Fitting a minibinder to a Veillonella barstar domain protein

The chemical problem at this site is to cover a patch of aromatic and aliphatic side chains while accommodating the polar and charged groups among them. The target is a barstar (barnase inhibitor) domain-containing protein from Veillonella, and the binder is a helical protein of 87 residues. All structures here are predictions, and each effect comes from scoring the modelled interface, with nothing measured.

Target sequence: MNYINKLTYVSYDGFMEMDNLRNNYDSVLELDCKDITTEDKFWFYFGLYFNFPTRVDNWAAFSDWMRDLAFWDRNKSILIIFKNIDELFCRNLTLQSLAMSVFWEEVLPYWENEVIKVTSGSMQPRQFDVYCVMSQYDDF

Starting binder: SGAFRHLADFLIFQLSGYPDLQKRATENAKKLQVMVDNKEGEDAGEEYLEEIREIIKELAKIKGIEEEEAEEFFQVVKSAFKEDVNE

Co-folded model of the target and the binder:
């Protein structure tokens, strides 16, 4: 199976028109980034959803568990929705870009095609998409 | 490879509500990406990087982000450009 795993930036209004998006996936994690004020909270929410067996306290460990998912379903397609992405980490642009790079550069490509080579075929690729939704703007 | 492109895309996205500023960011990022693709050396991009710094500072004012945090992000962008162009 040939997947293309994408991280997509979308406006609030554009996202509100995507009523059927969630129906294309077996598993949907939807997070409101206004609630995610620290990296520890970010790692905690993912660990809760994906059943990480250890506490995560750094991005390398986070990426390792997201590329393993050993205590979670092996075959489900995954959608992650970050609502109000511009509010993440109290609007810290550096931390926001770091978090997105972990998905863009490591997690998504792994499940797209690297996993089958790394595991000698014992794990299969899966569809894994990320949507980053802007908060609603006041027009200027 | 590709770090600068990722950060440029992220910045341009953060400017979605501000079309004139987004256009400026897109134009400068394109010029910097050409320099990355051509391996032109990091000094060639200084002029365009200073424009990116000013754009980030304007974004920070609009969003109520502290000037120190804006500068920190700019340094991440600059470092990514230097890494990619020397790659």
């Amino acid at each position: 199976m040939n997947y293309i795993n994408k991280l997509t930036y979308v406006s609030y209004d554009g996202f509100m028109e995507m009523d059927n998006l969630r129906n294309n996936y077996d598993s949907v994690l939807e997070l409101d980034c206004k609630d995610i004020t620290t990296e520890d909270k970010f790692w905690f929410y993912f660990g809760l959803y994906f059943n990480f067996p250890t506490r995560v306290d750094n991005w390398a460990a986070f990426s390792d568990w997201m590329r393993d998912l050993a205590f979670w379903d092996r075959n489900k397609s995954i959608l992650i929705i970050f609502k109000n992405i511009d509010e993440l980490f109290c609007r810290n642009l550096t931390l926001q870009s770091l978090a997105m790079s972990v998905f863009w550069e490591e997690v998504l490509p792994y499940w797209e095609n690297e996993v089958i080579k790394v595991t000698s075929g014992s794990m299969q690729p899966r569809q894994f998409d990320v949507y980053c939704v802007m908060s609603q703007y006041d027009d200027f | 490879s590709g770090a600068f492109r990722h950060l440029a895309d992220f910045l341009i996205f953060q400017l979605s509500g501000y079309p004139d500023l987004q256009k400026r960011a897109t134009e400068n990022a394109k010029k910097l990406q050409v320099m990355v693709d051509n391996k032109e050396g990091e000094d060639a991009g200084e002029e365009y990087l200073e424009e990116i710094r000013e754009i980030i500072k304007e974004l920070a004012k609009i969003k109520g982000i502290e000037e120190e945090e804006a500068e920190e992000f700019f340094q991440v962008v600059k470092s990514a450009f230097k890494e990619d162009v020397n790659e």

At the outset, the binder's first helix lays H6 against target W104, F10 against target Y9, L93, Q96 and S97, and F13 against target Y9, V10, I85 and M134. Binder Q14, I65 and F73 gather around target L93, while binder K63 reaches target D86 and R91. This design is the current lead until another outranks it.

The first design, Q14A+K63R, ranks far lower. Binder Q14 packs on target L93 and hydrogen bonds to Q96, whereas alanine only grazes M134. Arginine at binder position 63 keeps the backbone hydrogen bond to target R91 but loses the salt bridge to D86. Either loss could matter, and new contacts elsewhere do not compensate.

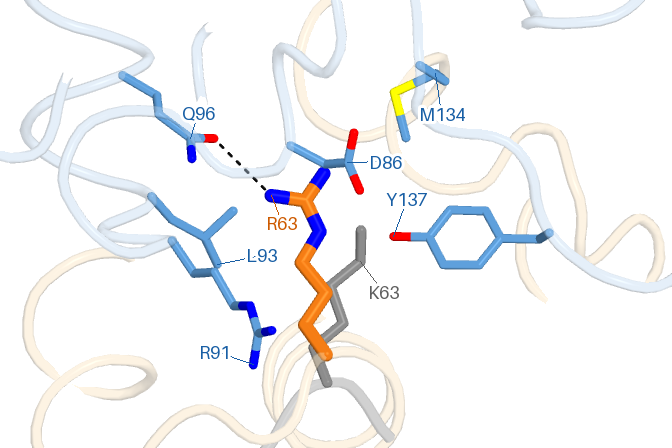
K63R near target D86 and R91, with the old side chain in gray, the new one in orange and target residues in blue. Dashes in these pictures mark polar contacts in a single prediction; only those that persist from model to model count as bonds in the text.

H6M is predicted to be severely damaging. Methionine lies against target W104 just as histidine does, so the contacts alone do not explain the drop. Perhaps a flat ring suits the tryptophan better than a flexible chain.

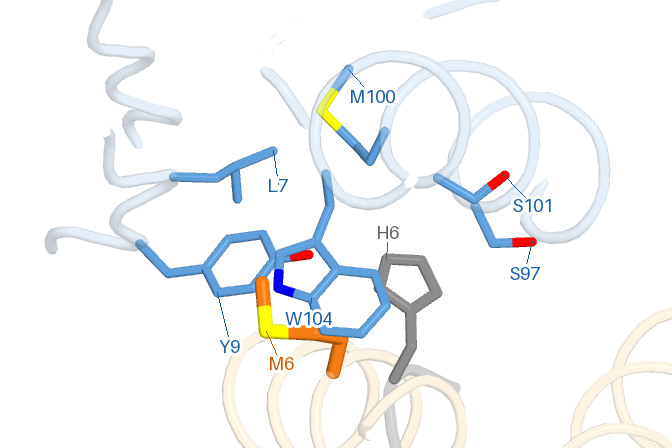
H6M with target M100, S101 and W104.

F13M+F73L is far inferior by the score, and the model cannot place the binder with confidence. In the lead, binder F13 sits among the hydrophobic target residues Y9, V10, I85 and M134, and binder F73 covers target L93. Removing both rings probably undermines the docking, though their shares cannot be separated.

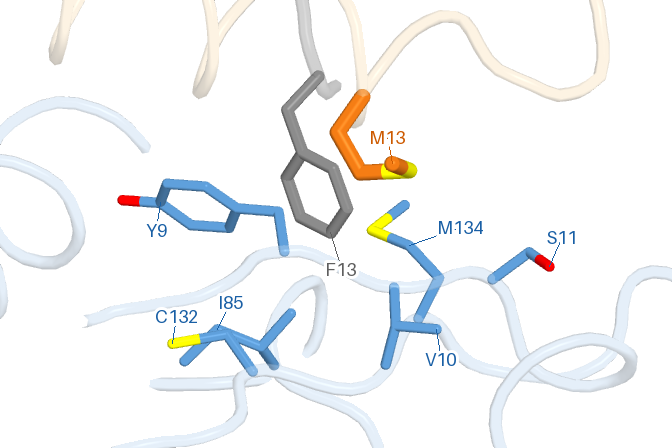
F13M among target Y9, V10, I85 and M134.

G17P+L59F ranks higher and becomes the current lead. In the loop after the first helix, glycine scarcely reaches target Y137, but proline packs against it. On the third helix, phenylalanine turns a glancing contact with target L93 into real packing. Both add nonpolar surface, and proline may also stiffen the loop, so the credit belongs to the pair.

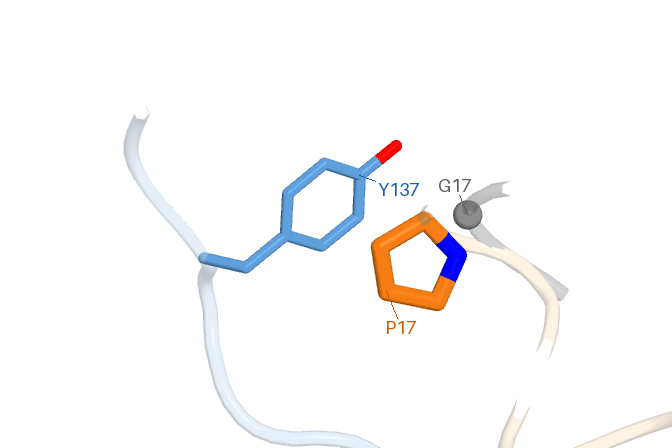
G17P beside target Y137.

With F10Y+Q14F, the design falls far below the current lead. Tyrosine at binder position 10 gains a hydrogen bond to target Q96 but leaves L93. The new F14 spreads over target I85, D86, L93, Q96 and M134, while binder F13 loses I85. The added bulk may crowd the neighboring rings out of their preferred positions.

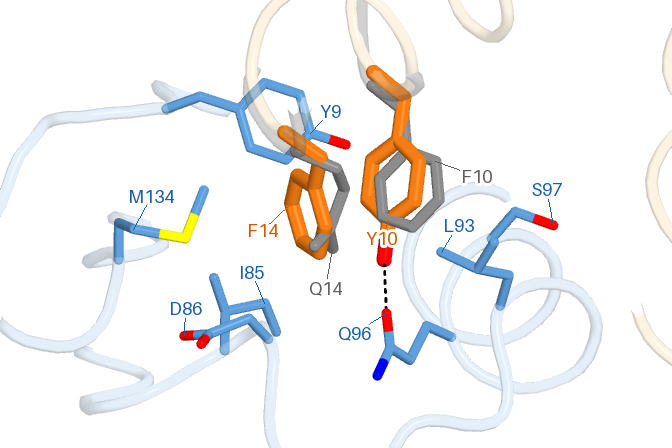
F10Y+Q14F with target Y9, I85, L93 and Q96.

F10L alone is predicted to be very damaging. Leucine still touches target Y9, Q96 and S97 but misses L93. Binder Q14 and I65 also lose that target leucine, and binder F13 loses target I85. I infer that the phenylalanine ring helps seat the surrounding interface.

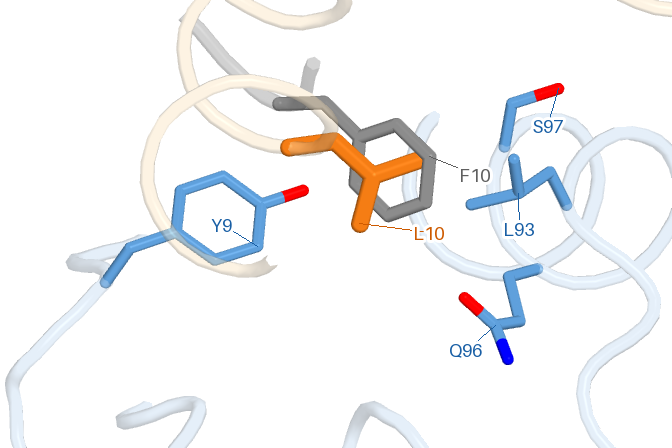
F10L facing target Y9, L93, Q96 and S97.

L7A ranks lower, although binder L7 only brushes target S97. Alanine makes no lasting contact, binder H6 picks up target S101, and binder Q14 loses target D86. The leucine may help position the first helix, since its direct contact seems too slight to explain the result.

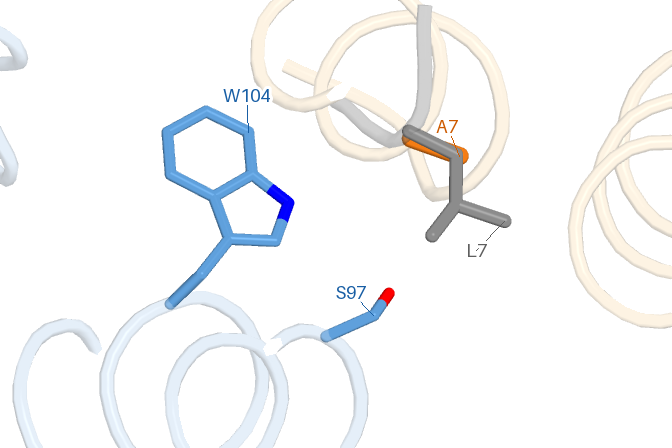
Binder change L7A near target S97 and W104.

F13L+S16G is much inferior by the score. Leucine retains target Y9, V10 and M134 but falls short of I85, and binder Q14 slips off target L93. Glycine gives up the serine's faint contacts with target M134 and Y137. A less well filled hydrophobic patch and a looser helix end are both plausible causes.

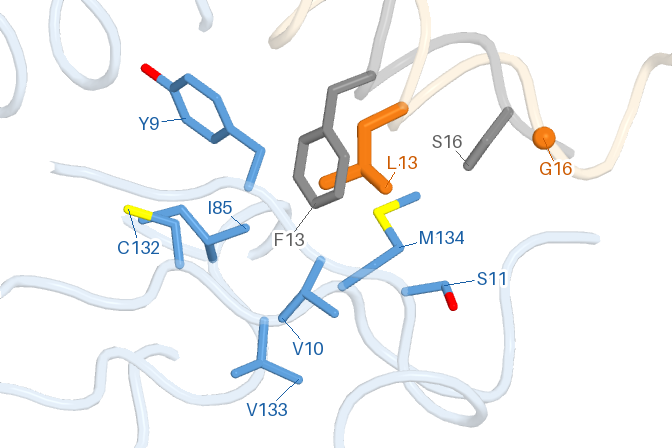
F13L+S16G with target Y9, V10, I85 and M134.

K63D+E69S is predicted to be damaging. Aspartate replaces the close approach of two positive charges, binder K63 and target R91, with a salt bridge, which looks attractive. However, the backbone hydrogen bond to R91 disappears, and the acid may sit poorly near target D86. Serine at binder position 69 also drops a marginal contact with target N92, so the cause remains uncertain.

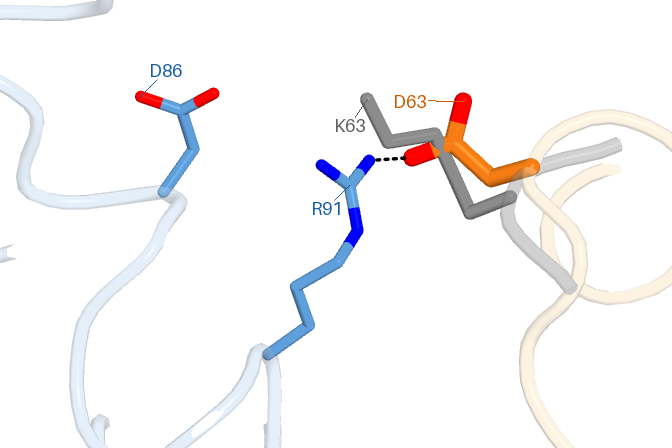
K63D with target D86 and R91.

P17W+K63H ranks far lower. Tryptophan reaches target S135 as well as Y137, but histidine hardly meets target R91 and loses the backbone hydrogen bond. The larger ring may not make up for that bond, or for the proline's restraint on the binder loop.

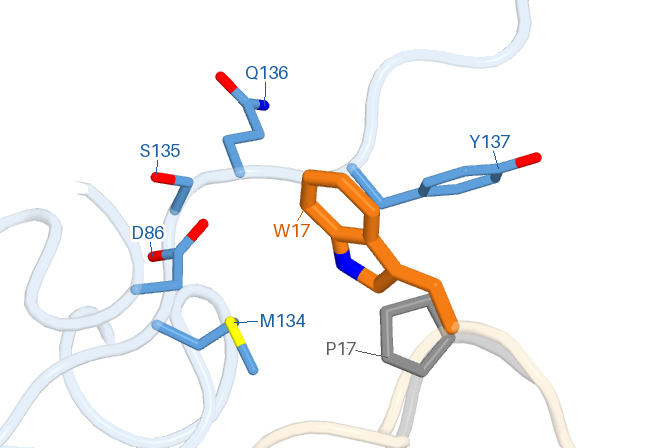
P17W alongside target M134, S135 and Y137.

H6F is predicted to be advantageous, and it joins P17 and F59 in the current lead. Where histidine packs only on target W104, phenylalanine also covers M100 and S101, and binder P17 gains target M134. Taken with the methionine result, this suggests that the position favors a flat, nonpolar ring, with hydrophobicity alone being insufficient.

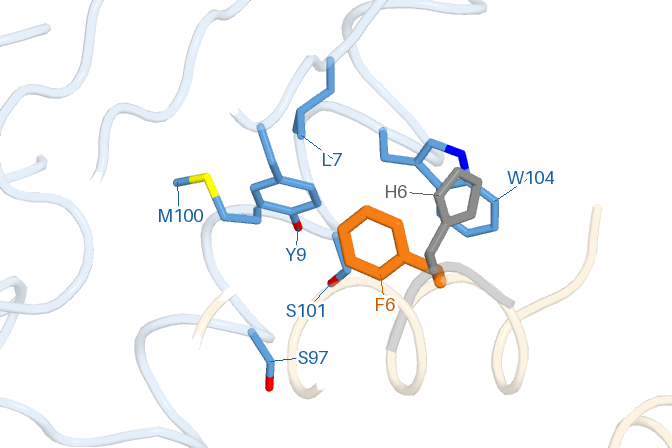
H6F with target M100, S101 and W104.

F10L+Q14K is far inferior by the score and yields no reliable docking. It removes the ring spanning target Y9 and L93, and puts a charge where glutamine packs on L93 and hydrogen bonds to Q96. Since F10L was costly alone in an earlier lead, the lysine's own effect is unclear.

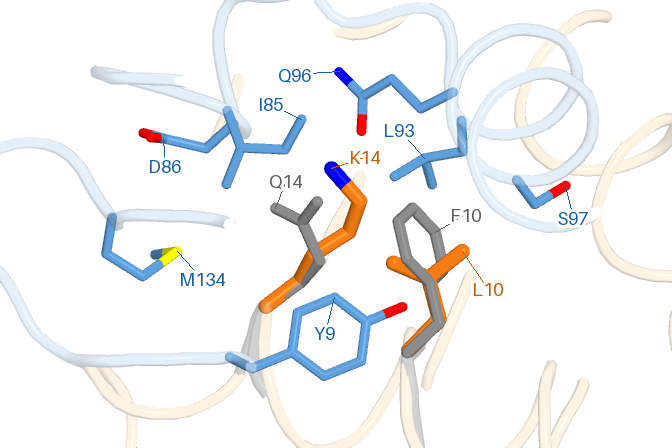
F10L+Q14K laid onto the earlier design's pose, with target Y9, D86, L93 and Q96.

For F13Y+I65M, the predicted damage is large. Tyrosine keeps only target Y9, losing V10, I85 and M134, perhaps because its hydroxyl cannot be buried there. Methionine holds target L93 but loses the isoleucine's contact with R91, and binder K63 no longer hydrogen bonds to that arginine. Both regions deteriorate, so neither change can take all the blame.

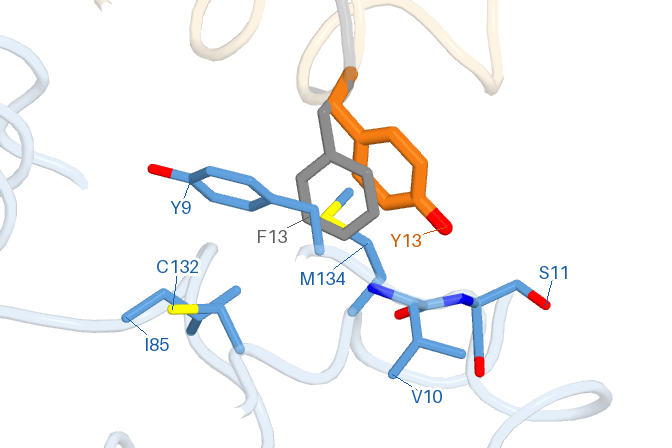
F13Y among target Y9, V10, I85 and M134.

F13E+K63W ranks far lower, with no dependable model of the complex. Glutamate would bring a charge into the hydrophobic patch around target V10 and I85. Tryptophan replaces a lysine that, in this lead, pairs with target D86 and hydrogen bonds to R91 through a backbone group. Either could plausibly disrupt docking.

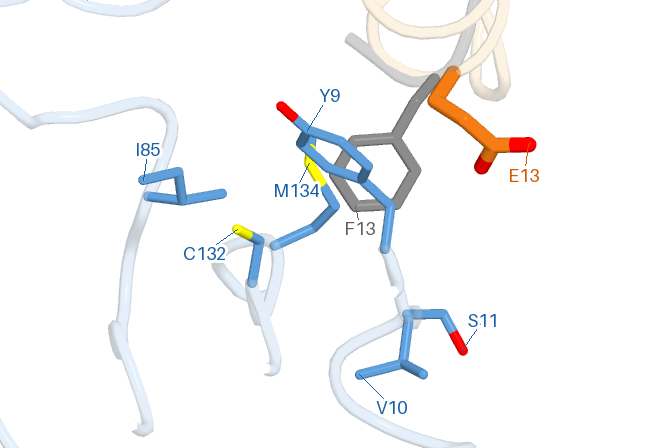
F13E with target Y9, V10, I85 and M134.

Q14M+D43E is superior by the score, and both changes enter the current lead. Methionine gives up the glutamine's packing on target L93 and its hydrogen bond to Q96, keeps D86 and gains I85. Binder F13 now reaches target C132 as well. Neither acid at binder position 43 has a persistent target contact, so methionine is the likelier contributor, although it is not tested alone.

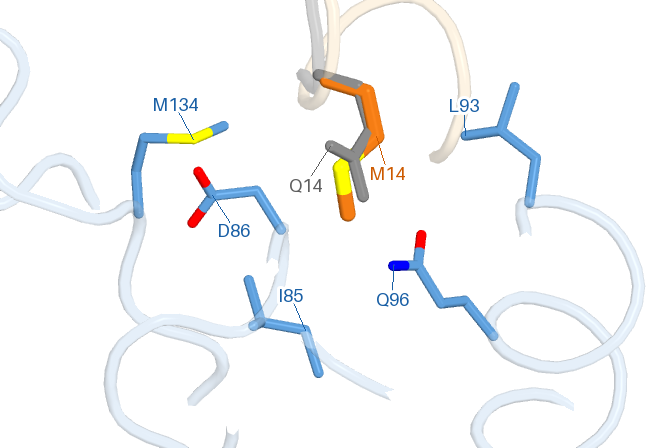
Q14M near target I85, D86, L93 and Q96.

S1H+F13L is predicted to be highly damaging, and the binder shifts on the target. Histidine loses the serine's light touch on target W104. Binder L13 abandons target V10, I85, C132 and M134 and lies against target L7, Y9 and W104, while binder F10 leaves target L93 and Q96. Losing the ring at position 13 probably lets the helix slide, though the terminal change may contribute.

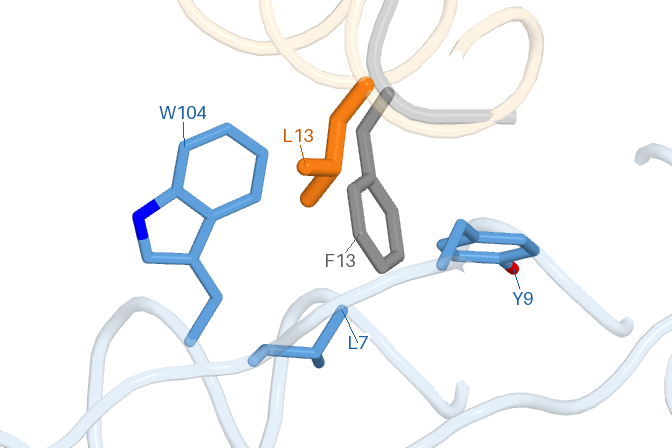
F13L with target L7, Y9 and W104, the old binder laid onto the new pose.

The best design overall carries H6F+Q14M+G17P+D43E+L59F. It ranks far higher than the start, and its interface is predicted with confidence.

Final binder: SGAFRFLADFLIFMLSPYPDLQKRATENAKKLQVMVDNKEGEEAGEEYLEEIREIIKEFAKIKGIEEEEAEEFFQVVKSAFKEDVNE

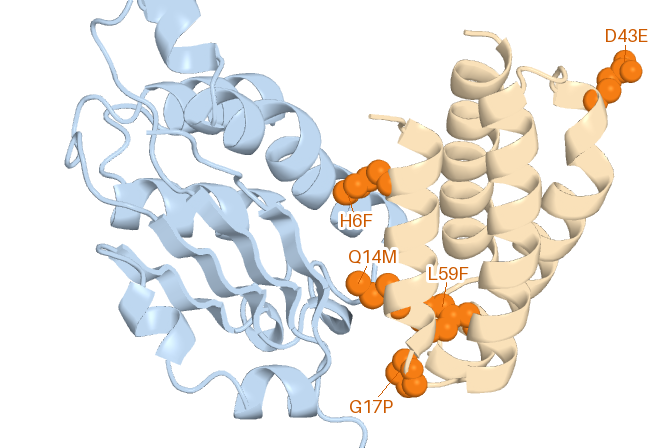
The final complex, with the target in pale blue, the binder in pale orange and side chains that differ from the start as orange spheres.

The predictions favor a row of phenylalanines on the binder's first helix: F6 against target M100, S101 and W104, F10 between target Y9 and L93, and F13 on target Y9, V10, I85, C132 and M134. The evidence is most direct at positions 6 and 10, where single changes are compared. Every design replacing F13 ranks far lower, but each carries a second change. Binder L7 is also worth keeping despite its slight contact.

Around this row, the best-ranked combination has a flexible, nonpolar M14 against target I85, a compact P17 against target Y137, and hydrophobic F59, I65 and F73 around target L93. Binder E72 and F73 meet target T94. Lysine remains the supported choice at binder position 63, even beside target R91, although its replacements are all tested in pairs.

The predictions argue against trading the phenylalanines for aliphatic chains, adding hydroxyls or charge at binder positions 10 and 13, and assuming that a bulkier side chain or a new salt bridge must help. This target appears to prefer closely fitted nonpolar packing that leaves the neighboring contacts in place.